The target is gentisate 1,2-dioxygenase from Actinomycetes: MDFRRSEPENLQREHGLDLKLLHPWPGLATPFRGAWCVLRPGDVTDRHQHREQELFIAMSGRAEVVVGGDTHVLEAGDLALMPGSVDHHIQNPHEEDFSYYAIWWDGIMAGEYLAEERPA

The starting binder is a nanobody (VHH): QVQLQESGGGLVQAGGSLRLSCAASGRTSSIFSMGWFRQAPGTEREFVAAIGWISGVTYYADSVKGRFTISIDKAKNTVYLQMNSLKPEDTAVYYCAAEDASKRIYGYYYWGQGTQVTVSS

The two are predicted to dock like this:
């Protein structure tokens, strides 16, 4: 087992939010990547579109996911799966921090993961 | 620290073909994937194609699927974009980009300088 304790003060400001990448993960390879993310009150992530599918796992607080012009509220315990190549962003118009995990993957990540398990 | 250098751009007639090259140097062991993007004047940079560094798994934008082929020569640390059946709409500066294995969030980390492709009608 590889264990990690939360380090809420050790975040990096990126793309309109504070985050910590989950990788590298010592001793484990995975076909996905991820980050622990915090949106402060008033934060809005950069809008972006990417080929990866992405899962948001809401941990505390609430925020709004904007997808194709539609808005959906995420609260603690909620899941949102973002299809690849869809324009989206997250915004926190509320008074408390919103925290979540983002997990993303695509066919290249799966292929690289499988290839690394069979080195030449 | 990865350095990317594009070459192979130029002027070509509609219906013609061109092959772009991107040589990677420096700490190439940190490369996860390589890709091509393009940007025409007055537009946002758009994704064209990508390939996994080890696996060779590919992705293509719908606008180029069937016409463009991305490939890799690992012995030369070089990625190619074969562009066939070129259209005036393909006119753009083409950028090579690379994803880092450990810093991959919301985009490509390393970028080349770009090479101009002009398709005349």
């Amino acid at each position: 087992m590889d264990f990690r304790r939360s380090e809420p003060e050790n975040l990096q400001r990126e793309h309109g939010l504070d985050l910590k990448l989950l990788h590298p993960w010592p001793g484990l390879a995975t076909p996905f990547r991820g980050a622990w993310c915090v949106l402060r009150p008033g934060d809005v992530t950069d809008r972006h579109q990417h080929r990866e599918q992405e899962l948001f796992i809401a941990m505390s607080g609430r925020a709004e996911v904007v997808v194709g012009g539609d808005t959906h509220v995420l609260e603690a315990g909620d899941l949102a799966l973002m299809p690849g190549s869809v324009d989206h962003h997250i915004q926190n118009p509320h008074e408390e921090d919103f925290s979540y995990y983002a997990i993303w993957w695509d066919g290249i990540m799966a292929g690289e993961y499988l290839a690394e398990e069979r080195p030449a | 620290q990865v350095q990317l250098q594009e070459s192979g751009g130029g002027l070509v007639q509609a219906g013609g073909s061109l092959r772009l090259s991107c040589a990677a140097s420096g700490r190439t062991s940190s490369i996860f994937s390589m890709g091509w993007f393009r940007q025409a004047p007055g537009t946002e940079r758009e994704f064209v194609a990508a390939i996994g560094w080890i696996s060779g798994v590919t992705y293509y934008a719908d606008s180029v699927k069937g016409r463009f082929t991305i490939s890799i020569d690992k012995a030369k640390n070089t990625v190619y974009l074969q562009m066939n059946s070129l259209k005036p709409e393909d006119t753009a500066v083409y950028y090579c980009a690379a994803e880092d294995a450990s810093k991959r969030i919301y985009g490509y980390y390393y970028w080349g300088q770009g090479t101009q492709v002009t398709v005349s009608s």

The site combines a target helix, running from Gly107 past Glu112, with loops bearing His15, His48 and Arg51 and a strand bearing Leu19 and Leu21. The nanobody's CDR1 and CDR2 meet the helix, while CDR3 reaches the loops and strand. Numbering is sequential along each chain and follows no antibody scheme. All structures and outcomes are computed, and none has been tested experimentally. Each design is built on, and compared with, the best so far, called the reference.

## Design 1: S55T and Y108K

Binder Ser55 touches target Gly111 and hydrogen-bonds to Glu112, while binder Tyr108 hydrogen-bonds to target Arg51. With both replaced, the design comes out behind in the prediction. No reliable pose emerges, so the contacts cannot explain why.

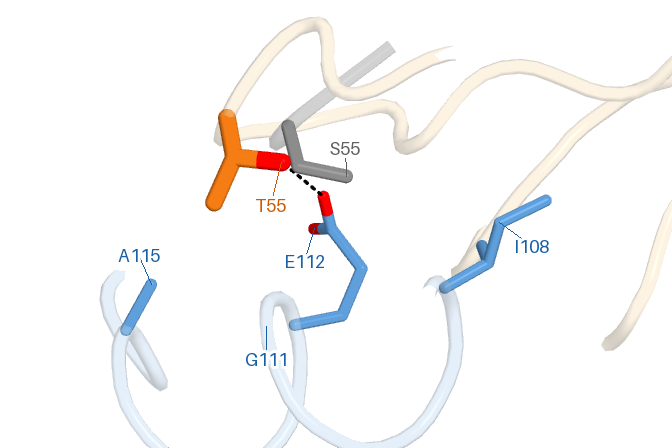
S55T near target Gly111 and Glu112, with the old side chain gray, the new one orange and target residues blue. Only one of the repeated predictions is pictured each time, with dashes for its possible hydrogen bonds; the discussion ignores those that don't recur across predictions.

## Design 2: I105L

Ile105 in CDR3 rests on target Leu19 and Leu21. Leucine is predicted to be beneficial and enters the reference. It meets target His15 and Trp104, while binder Tyr106 exchanges target His15 for His50 and Trp104. Moving the side-chain branch probably lets both residues fit this aromatic surface better.

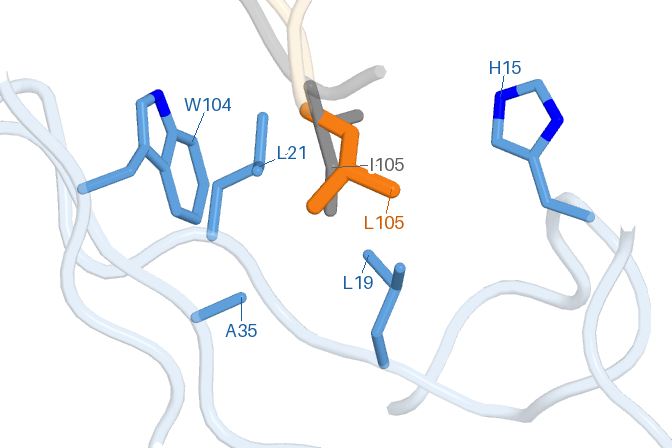
I105L among target His15, Leu19, Leu21 and Trp104.

## Design 3: Y59Q and R104N

Binder Tyr59 lies against target Arg51 and Asp106 to Ile108, and binder Arg104 against target Leu21. The pair is expected to enhance affinity, and both are kept. Gln59 hydrogen-bonds to the target's Arg51 backbone, while Asn104 touches target His23 and hydrogen-bonds to Arg33. A neutral side chain may suit that arginine's surroundings better than another positive charge.

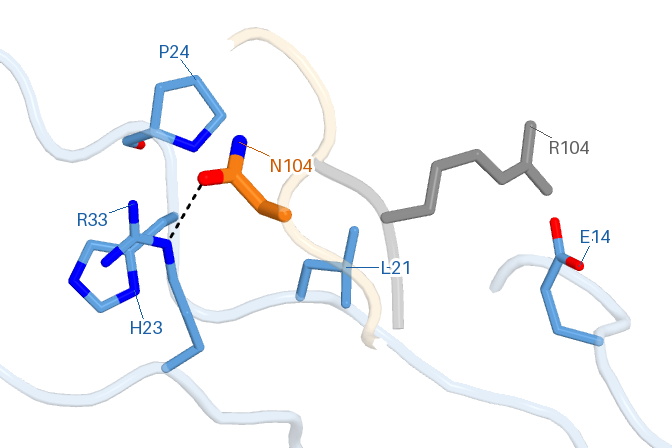
R104N beside target Leu21, His23 and Arg33.

## Design 4: F32W and I51K

Phe32 in CDR1 sits on target Met109 and Glu112, whereas binder Ile51 only grazes target Ile108. By the model, this design is far less likely to bind. Trp32 additionally reaches target Arg33 and Lys51 remains marginal, but binder Glu99 loses its salt bridge to target Arg51. Either the added bulk or the new charge could be responsible.

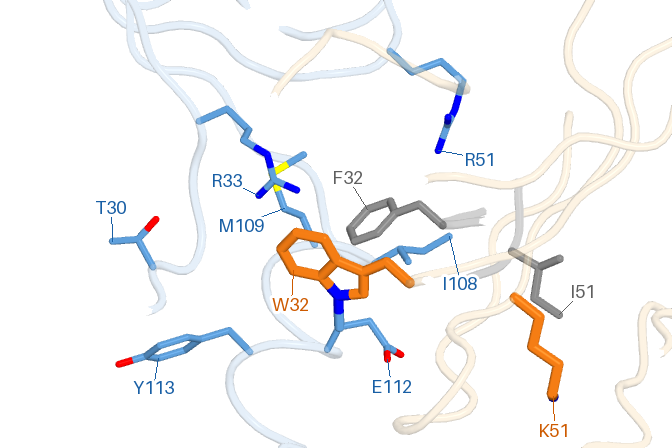
F32W and I51K with target Arg33, Ile108, Met109 and Glu112.

## Design 5: N104Q and Y108W

Binder Asn104 and Tyr108 hydrogen-bond to target Arg33 and Arg51, respectively. Their replacement is predicted to be neutral, and the reference stands. Gln104 preserves the asparagine's contacts. Trp108 merely brushes target Arg51, but a new hydrogen bond from binder Gln59 to that arginine may compensate.

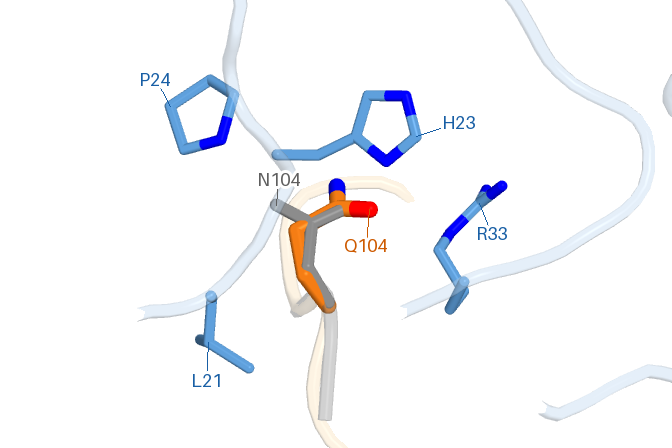
N104Q next to target His23 and Arg33.

## Design 6: N104D and Y106F

Binder Asn104 contacts target His23 and Arg33; binder Tyr106 hydrogen-bonds to target His48 and leans on His50 and Trp104. These replacements are predicted to destabilize the complex. Asp104 makes only glancing contacts, Phe106 retains just target Trp104, and the binder's Glu99 salt bridge disappears. The hydrogen bond lost at either position may contribute.

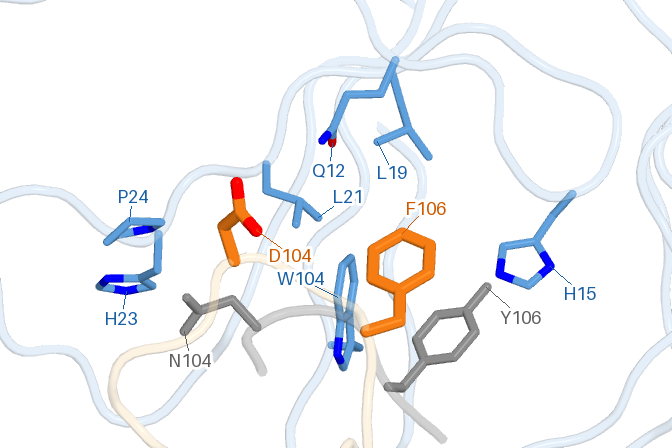
Y106F and N104D with target Leu21, His23, Pro24 and Trp104.

## Design 7: V57P

Val57 in CDR2 touches target Ile108. Proline here is expected to reduce affinity. It adds contacts with target Gly111 and Glu112, but binder Ser55 stops packing against them, and binder Asn104 loses its hydrogen bond to target Arg33. The rigid ring plausibly alters how CDR2 sits on the helix.

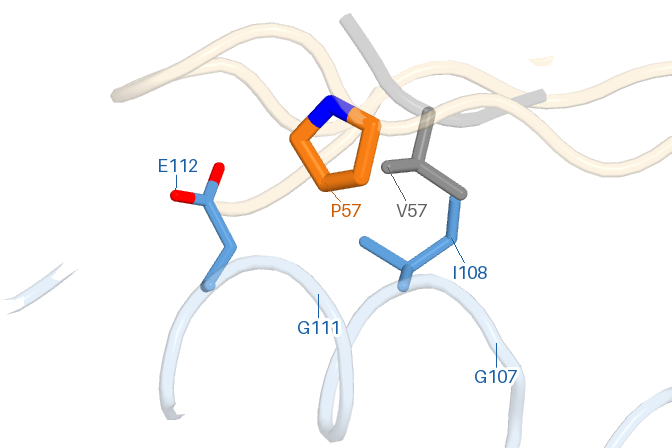
V57P against target Ile108, Gly111 and Glu112.

## Design 8: F32V, Q59E and Y108L

Binder Phe32 covers target Met109 and Glu112, while binder Gln59 and Tyr108 both hydrogen-bond to target Arg51. The prediction places this design behind the reference. Glu59 forms a salt bridge with target Arg51 but approaches the like-charged Asp106. Val32 and Leu108 lose nearly all target contact, which may outweigh the new bridge.

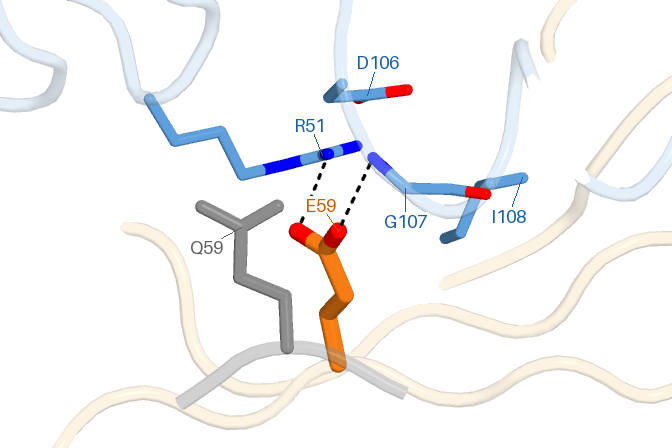
Q59E near target Arg51, Asp106 and Gly107.

## Design 9: I54L, Q59Y and A101K

Binder Ile54 touches target Ala115, binder Gln59 meets target Arg51 and Ile108, and binder Ala101 has no lasting partner. Together the replacements are predicted to stabilize the complex, and all are carried forward. Leu54 keeps its backbone hydrogen bond to target Glu112 and now touches Glu116, with which binder Lys101 forms a salt bridge. The restored Tyr59 lies on target Arg51 and hydrogen-bonds to Ser85. Engaging Glu116 probably helps, although no replacement is isolated.

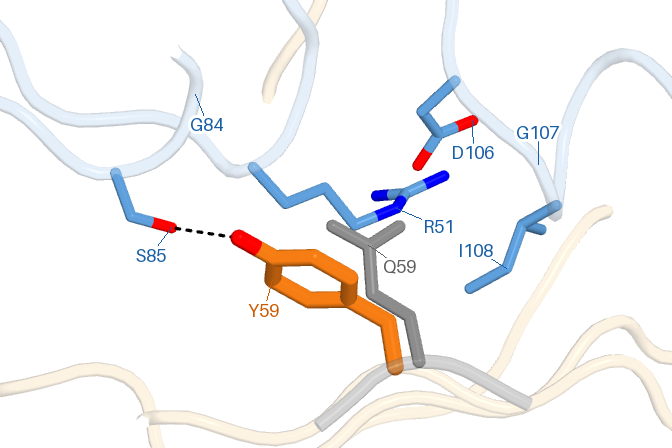
Q59Y near target Arg51, Ser85 and Ile108.

## Design 10: S55D, Y59F and Y106S

Binder Ser55 and Tyr59 hydrogen-bond to target Glu112 and Ser85, respectively, and binder Tyr106 rests among target His48, His50 and Trp104. The combination is predicted to be strongly deleterious. Without a dependable pose, the cause is conjectural: aspartate may repel target Glu112, phenylalanine lacks a hydroxyl, and serine offers no ring for packing.

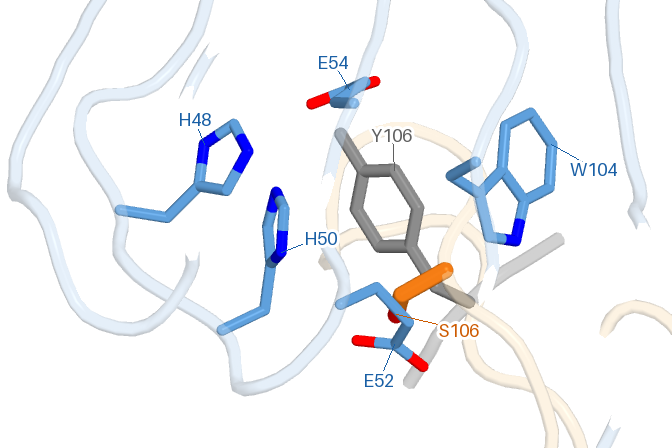
Y106S among target His48, His50 and Trp104.

## Design 11: F32N

The ring of binder Phe32 lies on target Met109 and Glu112. Asparagine leaves the design far behind in the prediction. Asn32 retains only Glu112, and binder Tyr59 moves its hydrogen bond from target Ser85 to the Gly107 backbone. This single replacement suggests that hydrophobic contact with the methionine matters.

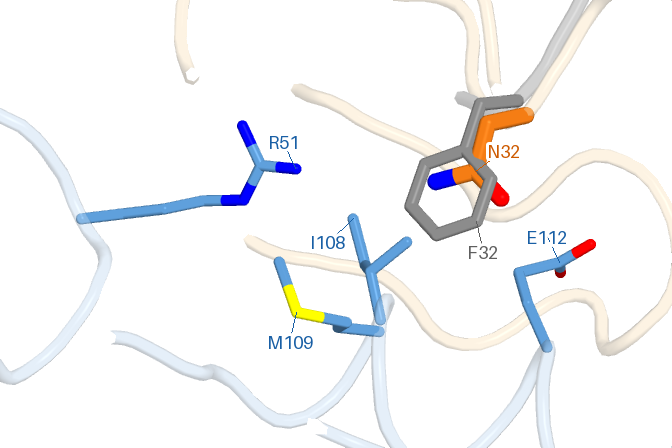
F32N beside target Met109 and Glu112.

## Design 12: N104R

Binder Asn104 touches target His23 and hydrogen-bonds to Arg33. Restoring arginine makes binding less likely, by the model. Arg104 returns to target Leu21, and binder Leu105 loses target His15. Repulsion from target Arg33 is a plausible cause, consistent with design 3.

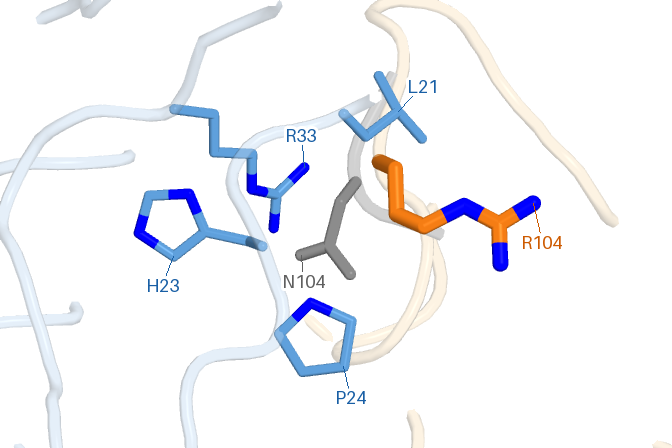
N104R with target Leu21, His23 and Arg33.

## Design 13: M34V and N104W

Met34 in CDR1 has no persistent target contact, while binder Asn104 engages target His23 and Arg33. This design comes out ahead in the prediction and becomes the reference. The new tryptophan spreads over target His23, Pro24 and Arg33, suggesting that broad packing can replace the hydrogen bond. Val34 gains no contact, but could contribute indirectly.

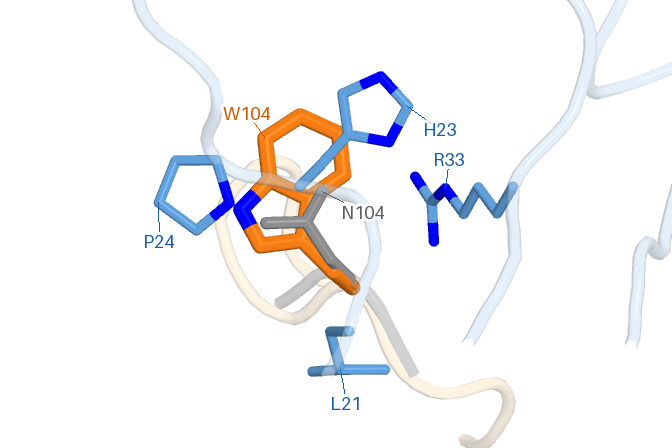
N104W with target His23, Pro24 and Arg33.

## Design 14: S33E and S55K

Binder Ser33 lightly touches target Arg51 and Ile108, and binder Ser55 sits against target Gly111 and Glu112. A large reduction in affinity is expected from this pair. No trustworthy pose is obtained; lysine may be too large beside the helix, though the glutamate could also interfere.

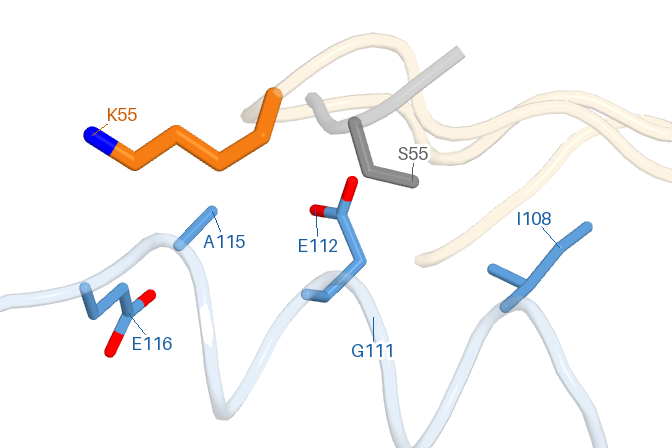
S55K near target Gly111, Glu112 and Ala115.

## Design 15: S55T, K103H and W104A

Binder Ser55 hydrogen-bonds to target Glu112, binder Lys103 makes a backbone hydrogen bond to target Arg33, and binder Trp104 covers target His23, Pro24 and Arg33. The model finds this design much less likely to bind and cannot place it confidently. Crowding by threonine or loss of the tryptophan ring might explain this, but the three effects cannot be separated.

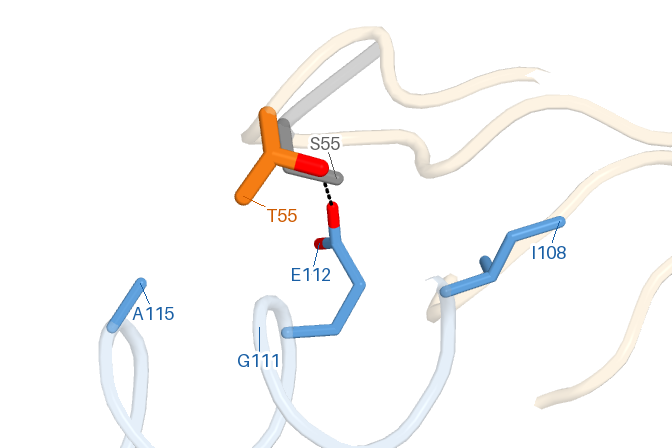
S55T beside target Ile108, Gly111 and Glu112.

## The resulting interface

Design 13 is the best overall, far ahead of the start in the prediction and with a confidently modelled interface. It carries M34V, I54L, A101K, R104W and I105L: QVQLQESGGGLVQAGGSLRLSCAASGRTSSIFSVGWFRQAPGTEREFVAAIGWLSGVTYYADSVKGRFTISIDKAKNTVYLQMNSLKPEDTAVYYCAAEDKSKWLYGYYYWGQGTQVTVSS

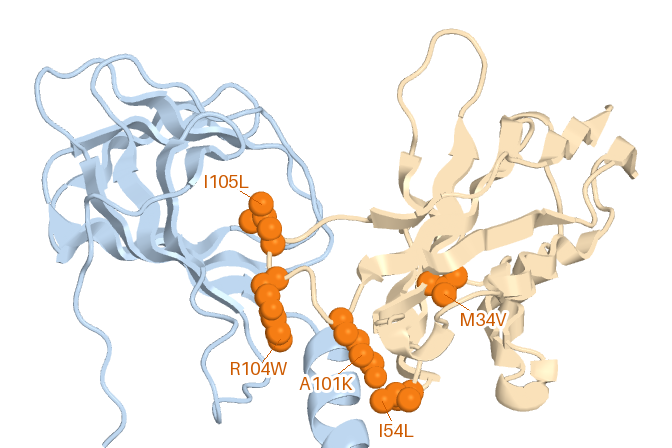
The final complex, with the target pale blue, the binder pale orange and side chains that differ from the start as orange spheres.

Along the target helix, the predictions favor binder Phe32 over target Met109, and a small binder Ser55 joining the CDR2 backbone in hydrogen bonds to target Glu112. Binder Leu54 and Lys101, favored as part of a group, add packing and a complementary charge at target Glu116. Target Arg51 is held by the binder's acidic Glu99 and by its Tyr59 and Tyr108, though tryptophan appears tolerable at 108.

In the middle of CDR3, they favor tryptophan or a neutral amide at 104, facing target His23 and Arg33, followed by leucine at 105 and tyrosine at 106 against the target's histidines and Trp104.

They disfavor asparagine at binder position 32, proline at 57 and arginine at 104, each tested alone. Other replacements of binder Phe32, and those of Ser55 and Tyr106, also look best avoided: every design containing them falls behind in the prediction, although always alongside other changes.